# Fitting a Minibinder to Fibroblast Growth Factor

How do you cover an oily patch when charges crowd its edges? This site on a vertebrate fibroblast growth factor mixes exposed leucines and aromatic rings with arginines, lysines and glutamates. A binder has to shield the nonpolar surface while leaving the charged groups either a partner or access to water.

Target sequence: MEVGHIGTLPVVPAGPVFPGSFKEPRRLYCRSAGHHLQILGDGTVSGTQDENEPHAVLQLQAVRRGVVTIRGLCAERFLAMSTEGHLYGAEAINDECYFIETLEENFYSTYCSEKYADWRWYVGIKRSGRAKPGPKTARGQKAVHFLPRPVQ

Starting minibinder, 94 residues: QLFDSFSTLGQMRERIYEFMQRKGLGKESSLAELQAAFDEFHPKRVEYNRKNPSYDDDGDSDEEPSEELLEKDAAVLQEKMQEALNYLIAVIRQ

The two are predicted to dock like this:
């Protein structure tokens, strides 16, 4: 791999500065009804159509090739998927907090539970804004298609 | 070893570059030429997505997406693809 490709992008320095780098905060726009994924302080995961919602400001952090954690900066919780396939905000990182990030043919991204990858459980937000249970998700659904947007 | 939270942005960049190469464009092309090619590419992607829709399965809803939602969807995709183009330009102009 050429180091030059990495070196041509802005790199976020450690600290409070958030320039345009891969660690830059993001909102996750969901295609189903235009929600942005949010993690509330009580660990509830849902969608919001408020473009300025602080609980929808997330940090996506790669931990290995194609695998990310997704942290709610306001709630200070990690997006996680339980053994029953329910999305929740974990207070501390655990093995349910890892998601396989894939660019789909339609140029949207999907996030599949790494721990439960054999079940193909995706992060999803219903049109209502409620979190979609993993067992009811499938790769082709609008509810599991996201765009990681820069935060202004 | 390369960890990158921008792997999907990088993949999108590569897909945009492939389109531009098919148009005979590359690192010698002007910014205006690259932007014009992007302005052609994005509507084609939107049209493709509309003709090959992802499905809803929120149960029994036969509700069609509003034009407002479709326009929002296309605008957010354009925003993201523009970010990928800006990334591409930074890489090829070295």
């Amino acid at each position: 791999m050429e180091v030059g490709h990495i070196g041509t992008l802005p790199v976020v320095p450690a600290g409070p500065v958030f320039p345009g780098s891969f660690k830059e905060p993001r909102r996750l726009y969901c295609r189903s009804a235009g929600h942005h994924l949010q993690i509330l302080g009580d660990g509830t995961v849902s969608g919001t159509q408020d473009e300025n919602e602080p609980h929808a400001v997330l940090q996506l952090q790669a931990v290995r090739r194609g695998v990310v954690t997704i942290r709610g900066l306001c709630a200070e919780r990690f997006l996680a998927m339980s053994t029953e396939g329910h999305l929740y905000g974990a207070e501390a990182i655990n093995d349910e907090c890892y998601f396989i990030e894939t660019l789909e043919e339609n140029f949207y991204s999907t996030y599949c539970s790494e721990k439960y990858a054999d079940w193909r459980w995706y992060v999803g937000i219903k049109r209502s804004g409620r979190a979609k249970p993993g067992p009811k998700t499938a790769r082709g659904q609008k509810a599991v298609h996201f765009l990681p947007r820069p935060v202004q | 070893q390369l960890f990158d939270s921008f792997s999907t942005l990088g993949q999108m960049r590569e897909r945009i570059y492939e389109f531009m190469q098919r148009k005979g464009l590359g690192k010698e092309s002007s910014l205006a030429e690259l932007q014009a090619a992007f302005d052609e590419f994005h509507p084609k992607r939107v049209e493709y997505n509309r003709k090959n829709p992802s499905y809803d399965d929120d149960g029994d809803s036969d509700e069609e997406p509003s034009e407002e939602l479709l326009e929002k969807d296309a605008a957010v995709l354009q925003e993201k693809m523009q970010e990928a183009l800006n990334y591409l330009i930074a890489v090829i102009r070295q």

Every structure and every verdict on binding here comes from prediction, not measurement. Each round edits the incumbent, the best binder so far, and is judged against it. Residues belong to the binder unless marked as the target's.

## Round 1: p.Arg13Asn

Arg13, in helix 1, has no steady partner on the target. With asparagine there, computed binding is about the same, and the incumbent stays. The pose shifts, but Asn13 finds no partner either, which may explain the indifference.

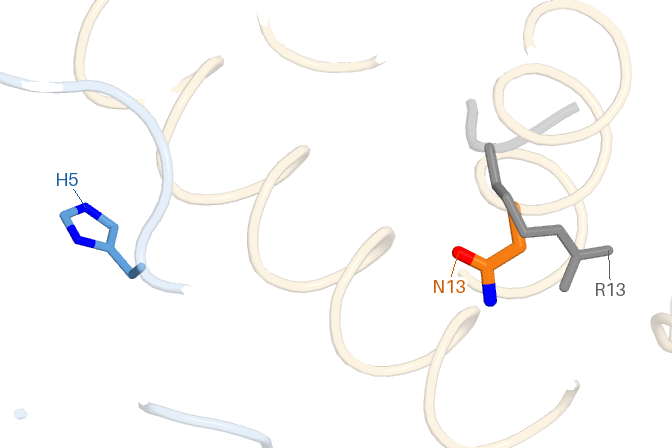
The p.Arg13Asn edit with target His5, showing the old side chain in gray, the new in orange and the target in blue. Here and below, any dashes link polar atoms that lie close in one sampled model; the text counts only contacts that most of the models share.

## Round 2: p.Lys80Arg

Lys80, in helix 3, lies against target Leu147, hydrogen-bonds to the backbone of target Pro148 and sits near the like charge of target Arg26. Predicted affinity rises sharply, making this variant the incumbent.

Arg80 trades the hydrogen bond for packing against target Pro148 and keeps its other neighbours. As the pose shifts, Glu79 reaches target Pro150, while Asp73 loses its salt bridge to target Arg31. Arginine's broad, flat tip may cover this strand better than lysine's.

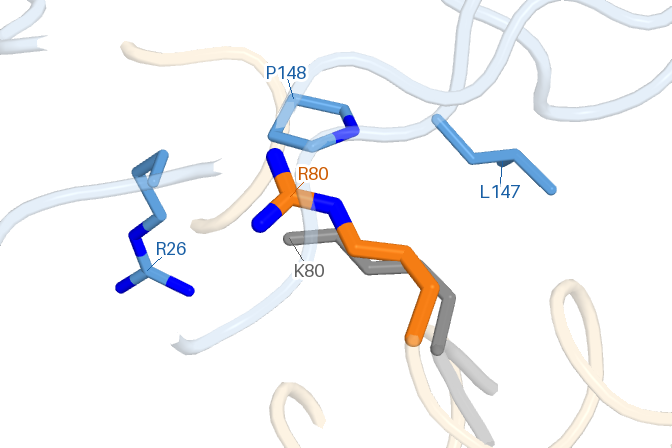
The p.Lys80Arg edit with target Arg26, Leu147 and Pro148.

## Round 3: p.Val76Phe and p.Leu88Ile

In helix 3, Val76 nestles among target Tyr29, Leu147 and Arg149, and Leu88 touches target Leu9. The predicted effect is negative, so both edits are dropped.

Phe76 no longer meets target Leu147, Ile88 has no lasting contact, and Phe3 leaves target residues 62 to 64. The bulky ring may displace the helix, though neither edit is tested alone.

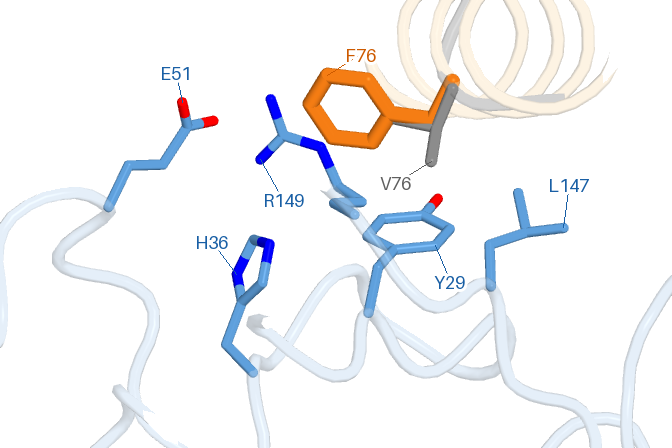
The p.Val76Phe edit with target Tyr29, Leu147 and Arg149.

## Round 4: p.Met12Arg and p.Arg13Tyr

In helix 1, Met12 covers target Leu103 and Phe107, and the incumbent's Arg13 rests against target Leu9. Computed binding goes down steeply, and the incumbent holds.

Arg12 keeps both neighbours and adds hydrogen bonds to the target's Ser109 and Phe107 backbone. Tyr13 sits idle, and Arg15 loses its salt bridge to target Glu105. Burying a charge on an oily patch may cost more than the new bonds repay, but the tyrosine could contribute.

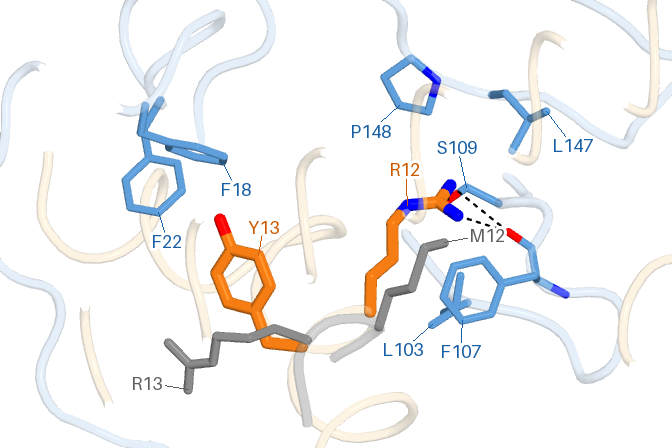
The p.Met12Arg and p.Arg13Tyr edits with target Leu103, Phe107 and Ser109.

## Round 5: p.Lys72Gln and p.Asp73Arg

Both original helix 3 residues lean on target Tyr29. Asp73 also hydrogen-bonds to it, and Lys72 pairs with target Glu51. Predicted affinity falls a long way, and the pair is discarded.

The variant cannot be placed reliably, so its contacts are unknown. Removing a salt bridge while adding positive charge near target Arg31 is a plausible cause.

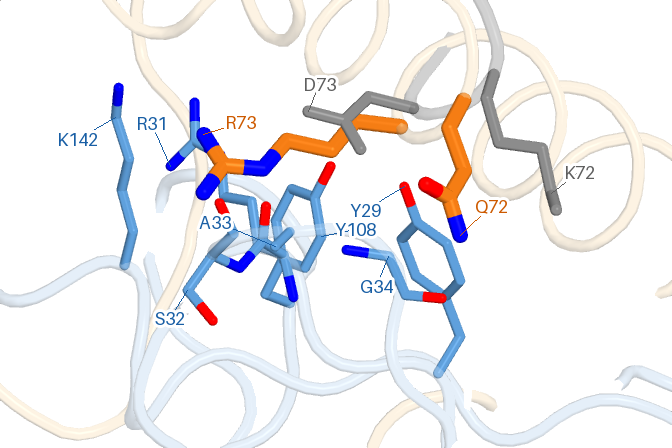
The p.Lys72Gln and p.Asp73Arg edits laid onto the earlier pose, with target Tyr29, Arg31 and Tyr108.

## Round 6: p.Phe6Asp

Phe6, in the opening loop, lies against target Arg65. The predicted effect is neutral, and phenylalanine stays. Asp6 instead touches target Gly20 and forms a salt bridge with target Arg26, but approaches the negative target Glu101. Gains and losses may cancel.

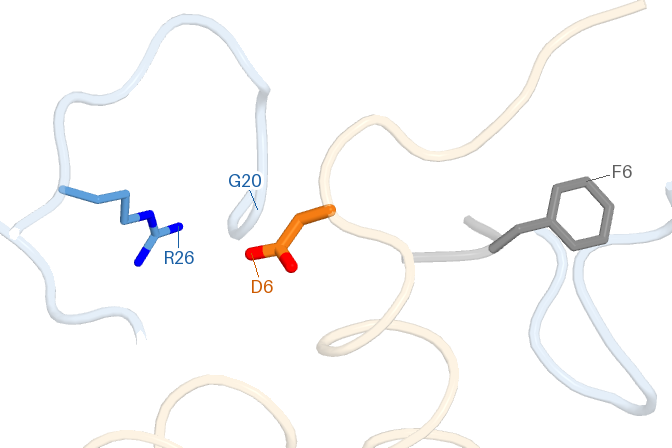
The p.Phe6Asp edit with target Gly20 and Arg26, the old binder laid onto the new pose.

## Round 7: p.Gln1Arg and p.Arg80Met

The terminal Gln1 only grazes target Gln61 and Ala62, while Arg80 covers target Leu147 and Pro148. The predicted effect is strongly negative, and neither edit survives.

Arg1 has no stable contact. Met80 keeps the packing and adds target Arg149, but the pose moves and Arg15 parts from target Glu105. Local contacts do not explain so large a loss, especially as the repulsion from target Arg26 is gone.

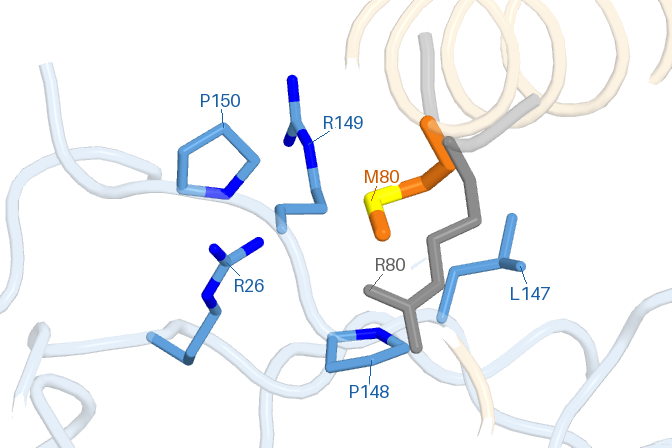
The p.Arg80Met edit with target Arg26 and Leu147 through Pro150.

## Round 8: p.Thr8Met and p.Met12Trp

Thr8, in helix 1, fits against target Glu101, Thr102 and Leu103 and hydrogen-bonds to target Ser109. Met12 sits on target Leu103 and Phe107. Computed binding goes far down, leaving the incumbent in place.

Met8 touches target Glu101 and Pro148 without that hydrogen bond. Trp12 keeps its neighbours, but Met81 comes off target Phe107. Together, the larger side chains probably overfill this patch.

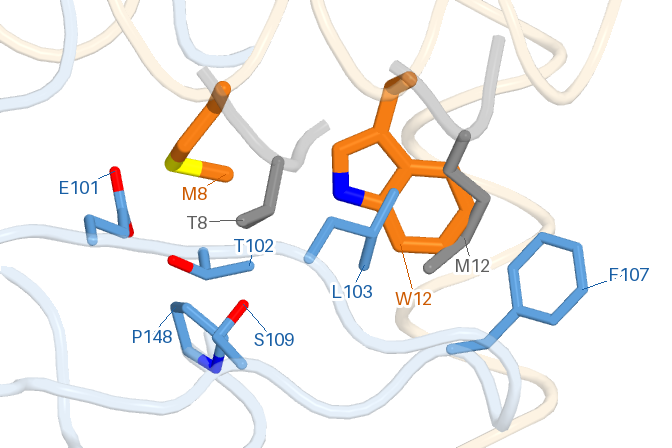
The p.Thr8Met and p.Met12Trp edits with target Glu101, Leu103, Phe107 and Ser109.

## Round 9: p.Ser54Gly and p.Gln78Lys

Ser54, in the long loop, hydrogen-bonds to target Arg31 and His145 and touches target Lys142. Gln78, in helix 3, has no regular partner. Predicted affinity rises, and both edits carry forward.

Gly54 merely brushes the target, and Lys78 makes no steady contact. However, the backbones of Asn49 and Pro53 now hydrogen-bond to target Arg31, and Glu79 packs against target Arg149. Glycine's flexibility may let the loop settle, although the credit cannot be divided.

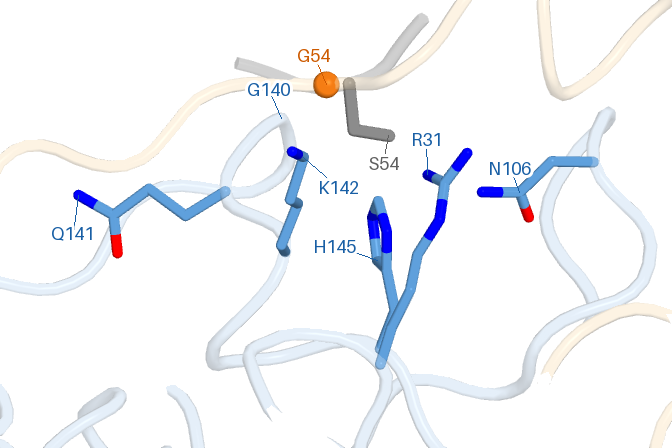
The p.Ser54Gly edit with target Arg31, Lys142 and His145.

## Round 10: p.Phe6Asp and p.Lys72Arg

Phe6 rests on target Arg65, and Lys72 engages target Tyr29 and Glu51. Computed binding holds level, so the incumbent remains.

Asp6 again pairs with target Arg26 near target Glu101. Arg72 preserves lysine's packing and salt bridge and adds target Gly34, apparently doing much the same job.

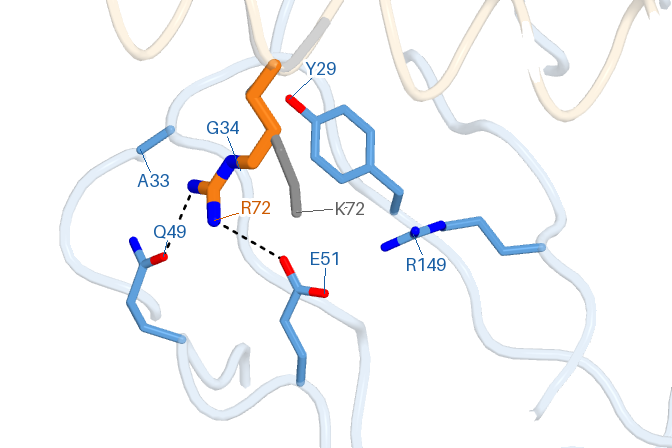
The p.Lys72Arg edit with target Tyr29, Gly34 and Glu51.

## Round 11: p.Tyr17Leu and p.Val76Thr

Tyr17, in helix 1, lacks a steady contact, whereas Val76 meets target Tyr29, Leu147 and Arg149. Predicted affinity hardly moves, and neither edit is kept.

Leu17 is equally unengaged, and Thr76 retains valine's partners. Threonine has nearly valine's shape, suggesting that size matters more here than strict hydrophobicity.

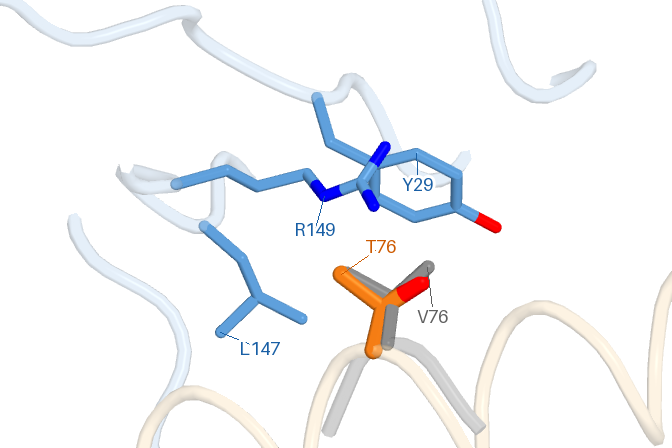
The p.Val76Thr edit with target Tyr29, Leu147 and Arg149.

## Round 12: p.Asp58Leu and p.Glu83Pro

The loop's Asp58 touches target Lys126, bonds to the backbone of target Arg127 and pairs with target Lys132. Glu83, in helix 3, forms a salt bridge with target Arg26. Computed binding goes down, and the acids stay.

Neither replacement holds on to the target. The lost charge pairs probably matter, and proline may also distort the helix.

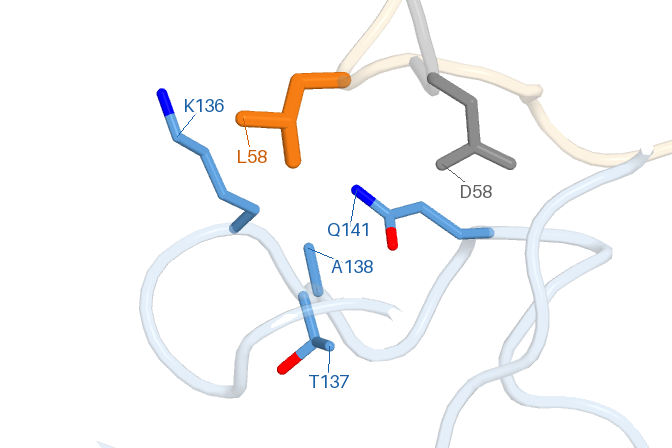
The p.Asp58Leu edit with target Lys136, Thr137, Ala138 and Gln141, the old binder laid onto the new pose.

## Round 13: p.Phe6Tyr and p.Lys72Arg

Phe6 still contacts target Arg65, and Lys72 target Tyr29 and Glu51. The predicted effect is negligible, and the incumbent continues.

Both replacements keep those partners. Tyr6 adds a hydrogen bond to target Arg65, as Arg72 does to the backbone of target Gly34. Such bonds may simply replace ones made with water.

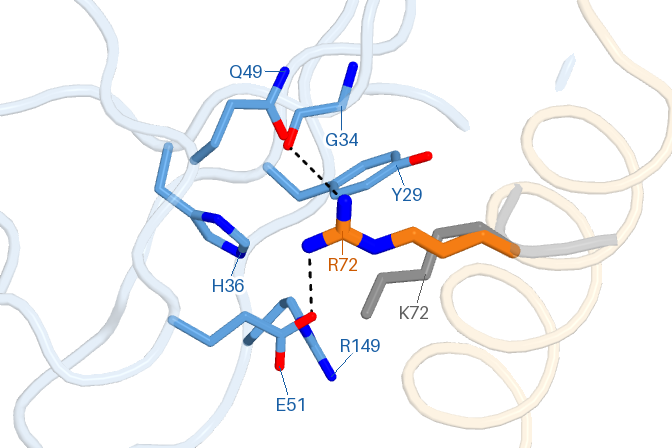
The p.Lys72Arg edit with target Tyr29, Gly34, His36 and Glu51.

## Round 14: p.Arg13Ala and p.Asp73His

Arg13 has no consistent contact, while Asp73 touches and hydrogen-bonds to target Tyr29. Computed binding goes up, and the variant becomes the incumbent.

Ala13 stays unengaged. His73 keeps the hold on target Tyr29, lies against target Arg31 and hydrogen-bonds to that residue's backbone. A compact polar ring seems to suit this spot, though the alanine may contribute too.

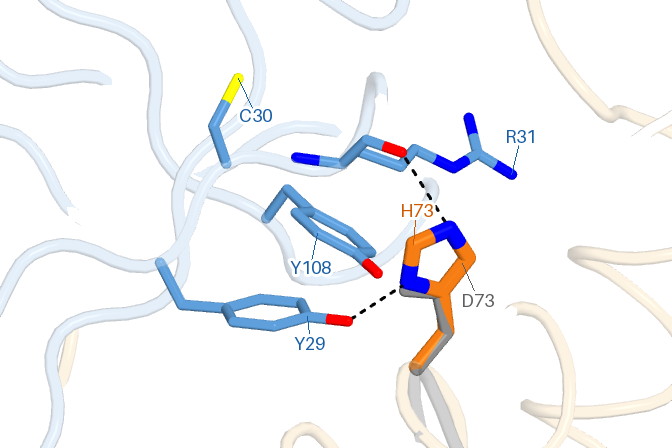
The p.Asp73His edit with target Tyr29, Cys30, Arg31 and Tyr108.

## Round 15: p.His73Leu and p.Tyr87Asn

His73 links target Tyr29 and Arg31, and Tyr87, further along helix 3, meets target Phe18. Predicted affinity falls heavily, so both edits are rejected.

No dependable pose emerges. Leucine cannot make histidine's side-chain hydrogen bonds, and asparagine lacks tyrosine's ring, so either loss could be responsible.

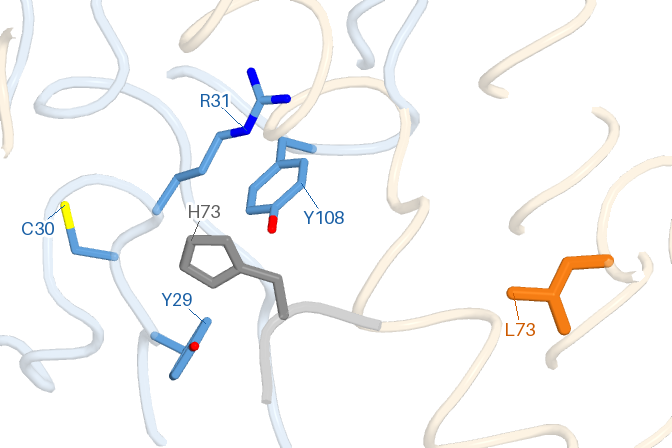
The p.His73Leu edit laid onto the earlier pose, with target Tyr29, Cys30, Arg31 and Tyr108.

## Round 16: p.Leu69Gln

Leu69, in helix 3, touches target Ala33. Computed binding is essentially unchanged, and leucine is retained. Gln69 hydrogen-bonds to target Tyr29 instead, apparently an even trade.

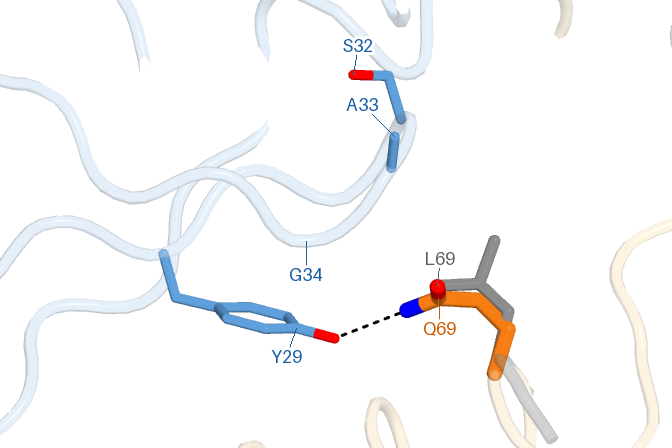
The p.Leu69Gln edit with target Tyr29, Ser32, Ala33 and Gly34.

## What this target wants

The best design is the round 14 variant, carrying p.Arg13Ala, p.Ser54Gly, p.Asp73His, p.Gln78Lys and p.Lys80Arg. Its predicted binding is far better than the starting design's, and its modelled interface is confident.

Final sequence: QLFDSFSTLGQMAERIYEFMQRKGLGKESSLAELQAAFDEFHPKRVEYNRKNPGYDDDGDSDEEPSEELLEKHAAVLKERMQEALNYLIAVIRQ

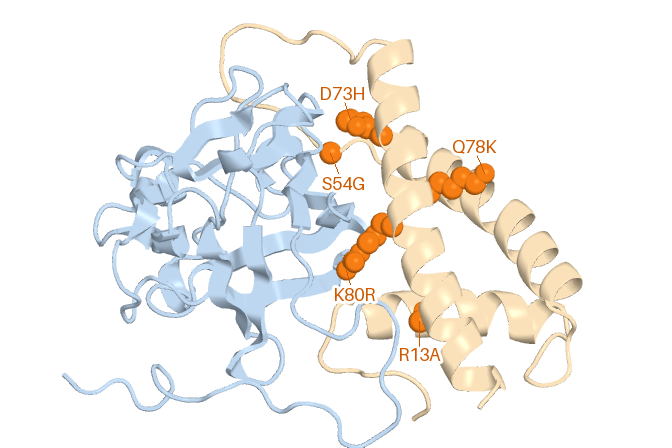
The final complex, with the target pale blue, the binder pale orange and side chains that differ from the start as orange spheres.

The predictions favor moderately sized, uncharged side chains in the patch around target Leu103 and Phe107, supplied by Thr8, Met12 and Met81, with Phe41 alongside. On helix 3, they favor lysine or arginine at 72 facing target Glu51, a hydrogen-bonding histidine at 73, and a small branched residue at 76. Arginine at 80, against target Leu147 and Pro148, has the clearest support, since its gain comes from a lone edit.

Around that core, the favored design sets Asp56, Asp57 and Asp58 against target Arg127 and Lys132, and Glu79 and Glu83 against target Arg149 and Arg26. Glycine fits at 54, while positions 6, 17 and 69 tolerate the substitutions tried.

With the caution that the evidence comes from paired edits, the predictions argue against bulk at 8, 12 or 76, charge at 12, arginine or leucine at 73, methionine at 80, and removing the acids at 58 and 83 or the ring at 87.